# An antibody Fv against a putative phage protein

The target is a putative phage protein, possibly involved in DNA packaging: MITLEEVKTYMRIDSEDDDRKLSSLLFSAVSYMKNAVGSGLDSNDELYKLACCMLVCHWYENAGVTGKEDVLPLGINSIVTQLQGKYGGGTSEPREIK

The starting Fv, numbered sequentially along each chain, is: VH: DVQLQESGPGLVKPSQSLSLTCTVTGYSITSENYLNWIRQFPGNKLEWMGYIFYTGYTDYNPSLKSRISITRDTSKNQFFLQLNSVTTEDTATYYCAINDADIFYWGQGTLVTVSA VL: DIVLTQSPTIMSVSPGEKVTLTCSASSSVPLGQFYWYQQKPGSSPKVWIYSTSNLASGVPARFSGSGSGTSYSLTISSMEAEDAASYFCLQTNYESWTFGGGTKLELK

In silico complex, binder last:
């Protein structure tokens, strides 16, 4: 599973000043990737972890921007496509029922 | 099968603390998730109370922030709500819920009445 | 925080009629952060539509969801008796989660 310390290492952030904000962004990145790839996604997959770091970094740098549309980092769509091919693209029917 | 079951006192006196347990079976609460408490007032309004994230980070509804605590015991696969200094306005049905991305698991709910 | 407003509070509909429930947000909802819940008396809320337009498993195909930004809707193409319930919209964002006040859908 991706940790806050792994994200901070990727972003070269040394302080704890933004830990609350970074934790919130990591939450959004995890949710985005699980929704895009599906329930079969291995949370230890290094490509998945990289995508989470890229999303957090993107939103961290753009969080104060007043733009209406979020343009995702270059490569996220390619990573999502690769992970969808690896884990079956969220075609598992039983996992979406409650 | 995933099941969530709320448990705790159904009656609490004003100024005391409300404590609830969510017991989870068929799902590990150490997954990448949010563990939530939601309540539903008489008249059916729903209020998100807060969550604990899989990393241990907590976030609370600002209206409850001064008197709420959400914790977990991963060894028992349980998570907990504590709401301090309750009043009759805290009378509600309390639900625990788990979000795993776009998948939601809800408990059956437990009515807690705050009455003198 | 984003405030969700659902209107009307109660809607009475005849069998076979098209139903449209609306939810208005006080500011734009983040992409993929919008849900609809169905609740029948005596039961917990159930996710009905996730990510704006995706039906939860087991939801009849007569349901659909649409919207973006500040305006969202749930549509039932032809009202059935089993569709009578309360419907709540939910948004999730980085800072807080909020529910709409709900619309009670009744069979006329």
């Amino acid at each position: 599973m991706i940790t806050l310390e792994e994200v901070k290492t990727y972003m070269r952030i040394d302080s704890e000043d933004d830990d609350r904000k970074l934790s919130s962004l990591l939450f959004s990145a995890v949710s985005y990737m699980k929704n895009a790839v599906g329930s079969g996604l291995d949370s230890n997959d290094e490509l998945y972890k990289l995508a989470c770091c890229m999303l957090v970094c993107h939103w961290y740098e753009n969080a104060g921007v007043t733009g209406k549309e979020d343009v995702l980092p270059l490569g996220i769509n390619s990573i999502v496509t690769q992970l969808q091919g690896k884990y079956g693209g969220g075609t598992s029917e039983p996992r979406e029922i409650k | 099968d995933v099941q969530l079951q709320e448990s705790g006192p159904g009656l609490v006196k004003p100024s005391q603390s409300l404590s609830l347990t969510c017991t989870v079976t068929g799902y590990s609460i150490t997954s990448e998730n949010y563990l939530n408490w939601i309540r539903q007032f008489p008249g059916n309004k729903l209020e998100w109370m807060g969550y604990i994230f899989y990393t241990g980070y907590t976030d609370y509804n600002p209206s409850l922030k001064s008197r709420i605590s959400i914790t977990r015991d991963t060894s028992k696969n349980q998570f907990f709500l504590q709401l301090n200094s309750v009043t009759t306005e805290d009378t509600a049905t309390y639900y625990c819920a788990i979000n795993d991305a776009d998948i939601f698991y809800w408990g059956q709910g437990t009515l807690v009445t705050v009455s003198a | 925080d984003i405030v969700l407003t659902q209107s009307p509070t109660i809607m009475s509909v005849s069998p076979g009629e098209k139903v449209t429930l609306t939810c208005s947000a006080s500011s734009s909802v983040p992409l993929g952060q919008f849900y609809w819940y169905q609740q029948k008396p005596g039961s917990s809320p159930k996710v009905w539509i996730y990510s704006t337009s995706n039906l939860a498993s087991g939801v009849p195909a007569r349901f659909s969801g649409s919207g973006s930004g500040t305006s969202y809707s749930l549509t039932i193409s032809s009202m059935e008796a089993e569709d009578a319930a309360s419907y709540f919209c939910l948004q999730t964002n980085y800072e807080s989660w909020t529910f709409g006040g709900g619309t009670k859908l009744e069979l006329k």

All structures and effects here are computed by comparing modelled complexes, not measured.

## The heavy-chain loops

The first variant, heavy-chain I103M, leaves predicted binding essentially unchanged. Ile103 in CDR-H3 rests against Arg95 and Glu96 in the target's tail, whereas methionine finds no lasting partner. The pose shifts and light-chain Gln33 gains a hydrogen bond to target Ser28, which may offset the loss. The starting design remains the incumbent.

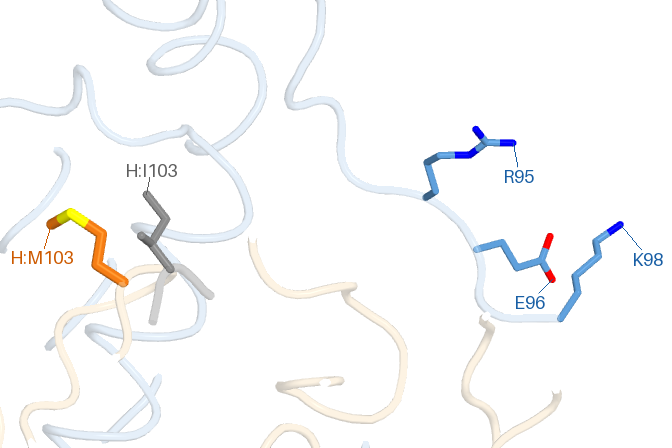
Heavy-chain I103M near target Arg95, Glu96 and Lys98, with the old side chain gray, the new one orange and target residues blue. These views use one predicted model apiece and draw its polar contacts as dashes; the discussion ignores those that don't recur across predictions.

With heavy-chain Y34F, predicted binding is about the same, and tyrosine stays. Either ring at this CDR-H1 position lies against Phe27 on a target helix, so the hydroxyl appears dispensable.

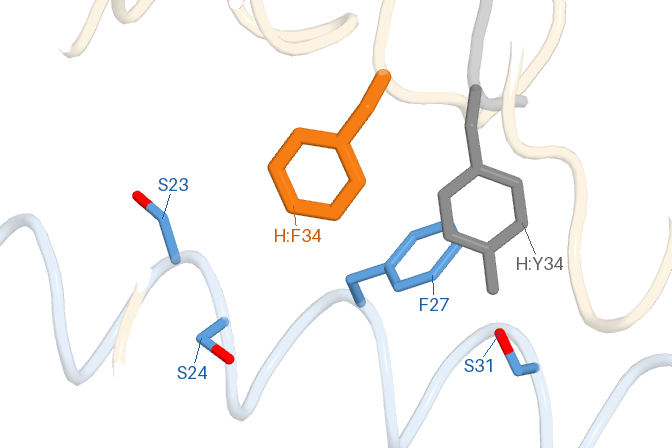
Heavy-chain Y34F beside target Ser23, Ser24, Phe27 and Ser31.

Heavy-chain Y54I reduces predicted binding. Tyr54 in CDR-H2 covers target Met1 and hydrogen-bonds to the backbone of Ile2. The variant cannot be placed reliably, perhaps because isoleucine has neither the ring's reach nor its hydroxyl.

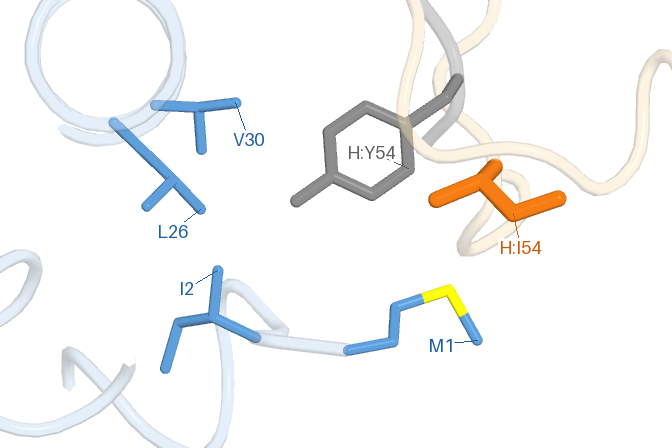
Heavy-chain Y54I with target Met1, Ile2, Leu26 and Val30.

Pairing heavy-chain Y57G with light-chain Y94F also reduces predicted binding. Tyr57 in CDR-H2 lies along target Arg20 and Ser23 and hydrogen-bonds to the arginine, while Tyr94 in CDR-L3 only grazes Ser24 and Leu25. No dependable complex emerges. Removing the whole side chain at 57 seems the likelier cause, but the mutations are not separated.

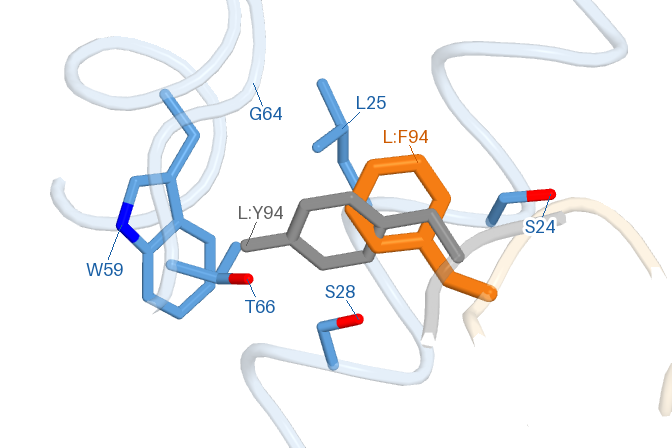
Light-chain Y94F among target Ser24, Leu25, Ser28 and Trp59.

## Around target Asn35 and Arg20

Heavy-chain D102S together with light-chain P30E greatly improves predicted binding, and this variant becomes the incumbent. Asp102 in CDR-H3 hydrogen-bonds to target Asn35 through its backbone, and serine also bonds to Asn35. A small neutral side chain may fit there more easily than a carboxylate. Light-chain position 30 in CDR-L1 has no persistent contact before or after, so the contacts explain little of the gain and neither mutation can take the credit alone.

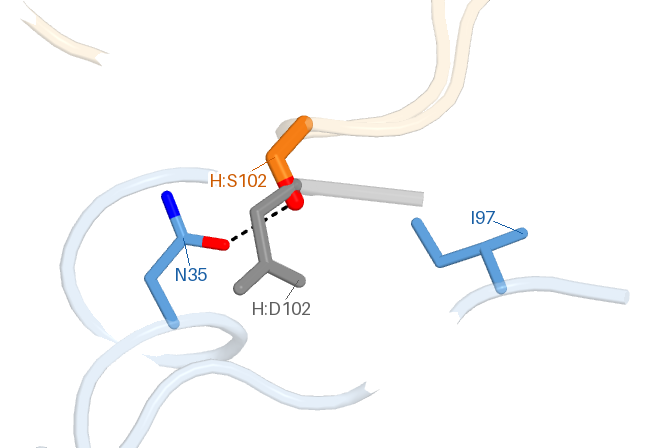
Heavy-chain D102S with target Asn35 and Ile97.

Predicted binding is sharply reduced by heavy-chain F53L with light-chain E95Y. In the incumbent, Phe53 of CDR-H2 sits against target Ser23, Leu26 and Phe27, but leucine merely brushes Ser23. Position 95 in CDR-L3 keeps its backbone hydrogen bond to target Arg20, although the pose moves and light-chain Tyr94 loses its own. Lost hydrophobic contact and the removal of an acid near Arg20 could both contribute.

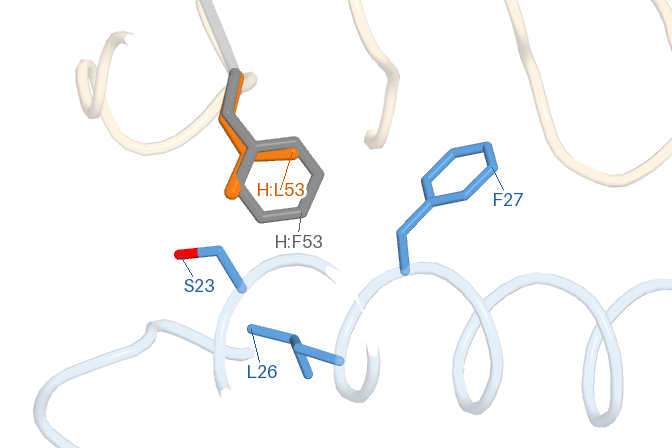
Heavy-chain F53L facing target Ser23, Leu26 and Phe27.

Heavy-chain Y57G, now with light-chain S57R, strongly reduces predicted binding and leaves the placement uncertain. Glycine gives up the tyrosine's contacts with target Asp19, Arg20 and Ser23, including a hydrogen bond to the Arg20 backbone. Light-chain Ser57 in CDR-L2 has no regular partner in the incumbent. Both glycine variants fare poorly, which suggests the ring matters, though each carries a second mutation.

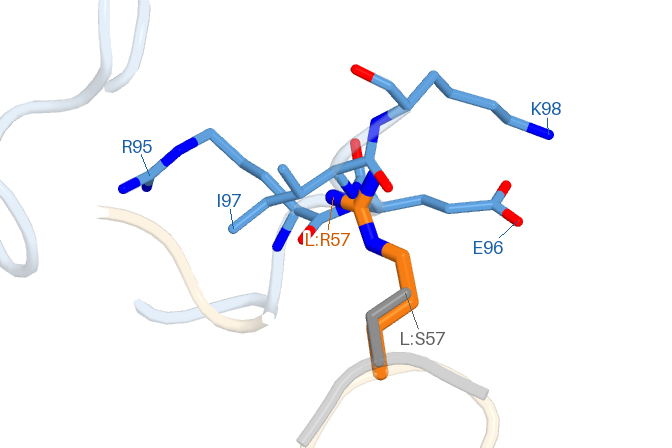
Light-chain S57R near target Arg95, Glu96, Ile97 and Lys98, with the variant laid onto the earlier design's pose.

Heavy-chain Y57F improves predicted binding and is carried forward. Phenylalanine keeps the contacts with target Asp19, Arg20 and Ser23 while giving up the hydrogen bond. The ring thus seems to be the useful part, and the hydroxyl's bond may not repay the cost of shedding water.

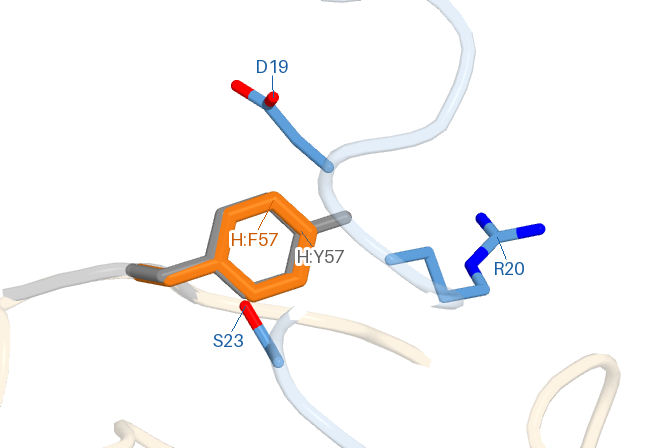
Heavy-chain Y57F against target Asp19, Arg20 and Ser23.

## The target's amino terminus and Phe27

Combining heavy-chain T55V and N99S brings a large reduction in predicted binding. Thr55 in CDR-H2 skims target Ile2, Leu4 and Leu26, whereas valine settles against Thr3. Position 99 in CDR-H3 stays at the fringe of target Phe27 with either side chain. These modest differences do not account for the result, and one or both original residues may help shape their loops.

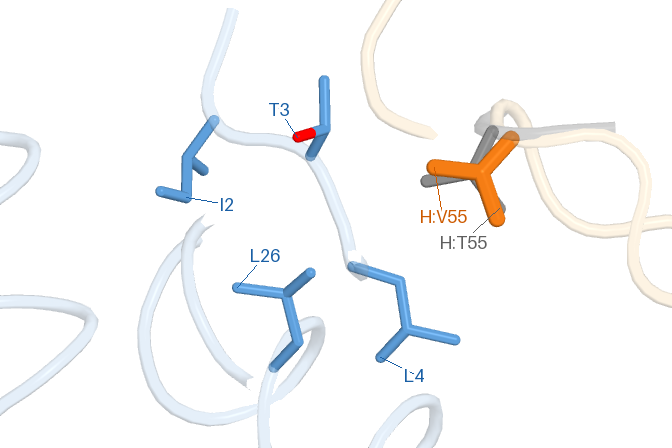
Heavy-chain T55V near target Ile2, Thr3, Leu4 and Leu26.

With heavy-chain Y54R, predicted binding is heavily reduced, and no convincing arrangement is found. Arginine has length and can donate hydrogen bonds, but it is charged and flexible where tyrosine offers a rigid ring to target Met1. Taken with Y54I, this suggests that neither hydrophobicity nor hydrogen bonding is enough alone.

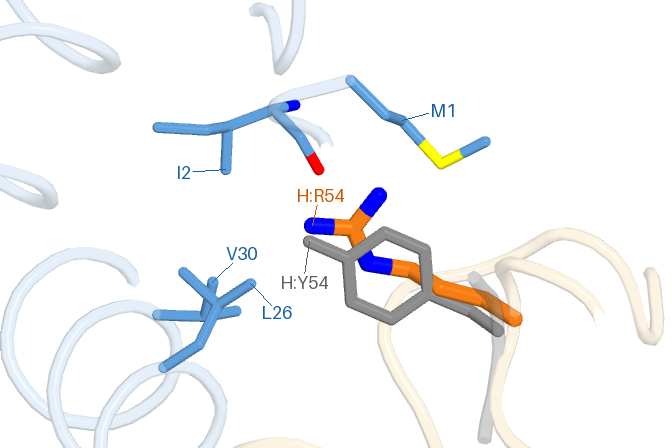
Heavy-chain Y54R with target Met1, Ile2, Leu26 and Val30, the variant laid onto the earlier design's pose.

Heavy-chain Y34N reduces predicted binding substantially. The short, polar asparagine hardly reaches target Phe27, and a new contact between heavy-chain Asn99 and that ring does not compensate. Since phenylalanine is tolerated at 34, the position appears to need an aromatic face.

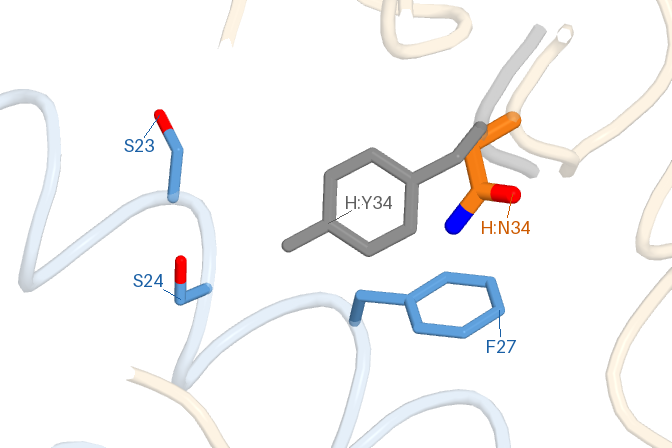
Heavy-chain Y34N beside target Ser23, Ser24 and Phe27.

## Target Lys34 and the light-chain edge

For heavy-chain E32L with light-chain Y94H, predicted binding is much reduced. Glu32 in CDR-H1 nestles among target Met1, Val30, Lys34 and Tyr48. It forms a salt bridge and a backbone hydrogen bond with Lys34 and also hydrogen-bonds to Tyr48. Leucine cannot supply the polar side-chain interactions, and histidine replaces a ring that leans on target Lys21. The variant has no trustworthy docking position, and either mutation could be responsible.

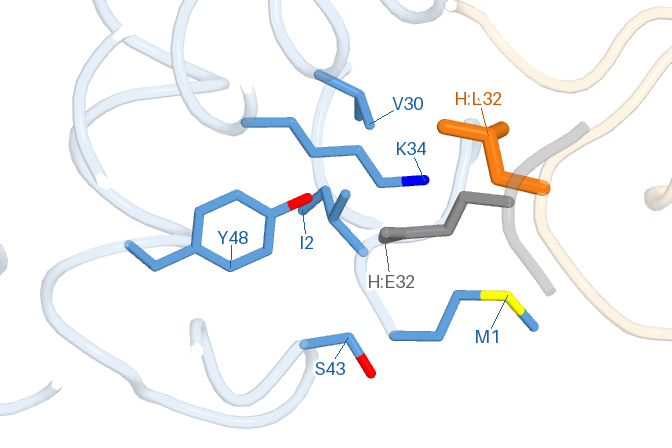
Heavy-chain E32L among target Met1, Val30, Lys34 and Tyr48.

Heavy-chain E32Q alone reduces predicted binding severely, again without a reliable complex. Glutamine has nearly the shape of glutamate and can still hydrogen-bond, but it has no charge. That points to the salt bridge with target Lys34 as a key interaction.

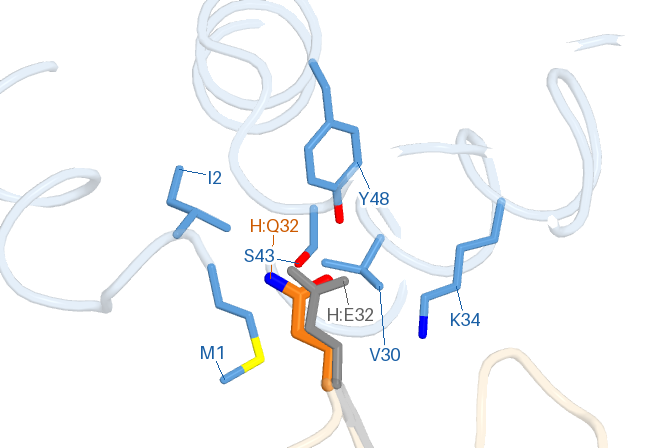
Heavy-chain E32Q with target Met1, Val30, Lys34 and Tyr48, the variant laid onto the earlier design's pose.

Light-chain L31D leaves predicted binding roughly unchanged and is not kept. Leu31 in CDR-L1 touches target Leu25 and Ala63, while aspartate makes only glancing contact with Thr66 and Gly67. Light-chain Tyr94 picks up target Ser24. Either that compensates, or the leucine contributes little.

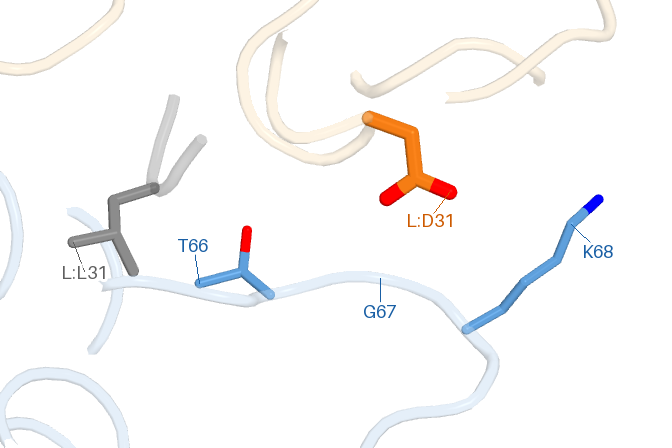
Light-chain L31D near target Thr66, Gly67 and Lys68, with the old binder laid onto the new pose.

## Target Met1 and Leu26

Predicted binding is improved by heavy-chain T30D, which joins the incumbent. Threonine and aspartate at this CDR-H1 position both just reach target Met1, so direct contact does not explain the gain. Heavy-chain Tyr54 now also meets target Leu26, hinting that the neighbouring loop sits more snugly.

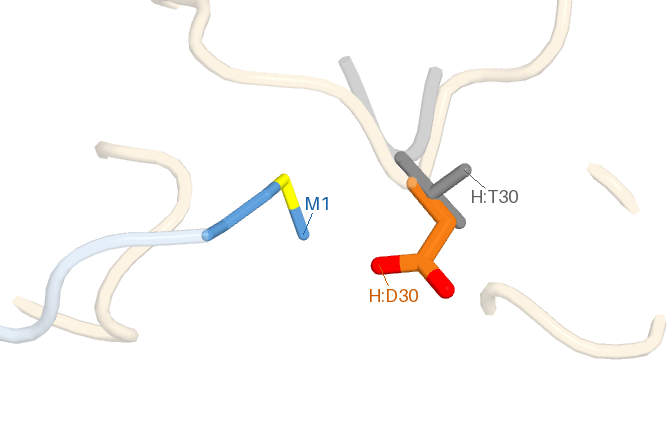
Heavy-chain T30D next to target Met1.

Heavy-chain F53I greatly reduces predicted binding. Isoleucine retains target Ser23 but loses Leu26 and Phe27, and the Fv repositions. Heavy-chain Glu32 gains a hydrogen bond to the target's Ile2 backbone, and heavy-chain Thr55 gains one to Ser23. However, heavy-chain Tyr54 no longer lies against Ile2, and light-chain Tyr94 leaves Lys21. As with leucine, a smaller aliphatic side chain seems unable to span this patch.

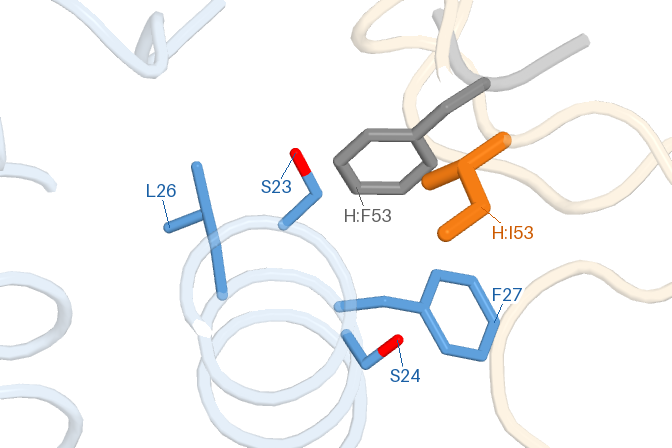
Heavy-chain F53I facing target Ser23, Ser24, Leu26 and Phe27.

## The whole interface

The best design carries heavy-chain T30D, Y57F and D102S with light-chain P30E. Its predicted binding is greatly improved over the start, and its interface is modelled with confidence.

Its sequence is: VH: DVQLQESGPGLVKPSQSLSLTCTVTGYSIDSENYLNWIRQFPGNKLEWMGYIFYTGFTDYNPSLKSRISITRDTSKNQFFLQLNSVTTEDTATYYCAINDASIFYWGQGTLVTVSA VL: DIVLTQSPTIMSVSPGEKVTLTCSASSSVELGQFYWYQQKPGSSPKVWIYSTSNLASGVPARFSGSGSGTSYSLTISSMEAEDAASYFCLQTNYESWTFGGGTKLELK

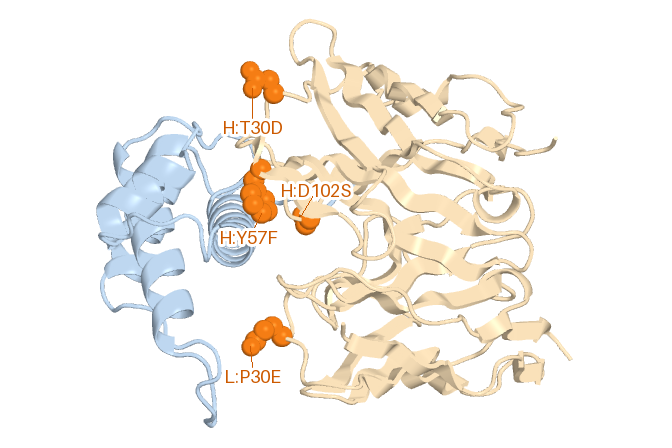
The final complex, with the target pale blue, the binder pale orange and side chains that differ from the start as orange spheres.

The predictions favor a binder that grips this target mainly through heavy-chain aromatic rings and a well-placed acid. Target Leu26 and Phe27 suit phenylalanine at 53, and Phe27 also wants tyrosine or phenylalanine at 34. Target Met1 and Ile2 favor tyrosine at 54, while the surface around Arg20 prefers phenylalanine at 57. Glutamate at 32 supplies the charge that target Lys34 appears to need.

Aspartate at heavy-chain 30 is favored too, as is the pairing of heavy-chain Ser102, beside target Asn35, with light-chain Glu30. Heavy-chain Asp100 and Asp59 form salt bridges with target Lys34 and Arg20 respectively, and framework Lys65 of the heavy chain puts a like charge near Arg20, but these positions are untested. Heavy-chain 103 and light-chain 31 tolerate the substitutions tried. The predictions argue against neutralizing heavy-chain Glu32, replacing the central rings with non-aromatic side chains, or trading their hydrophobic contacts for extra hydrogen bonds.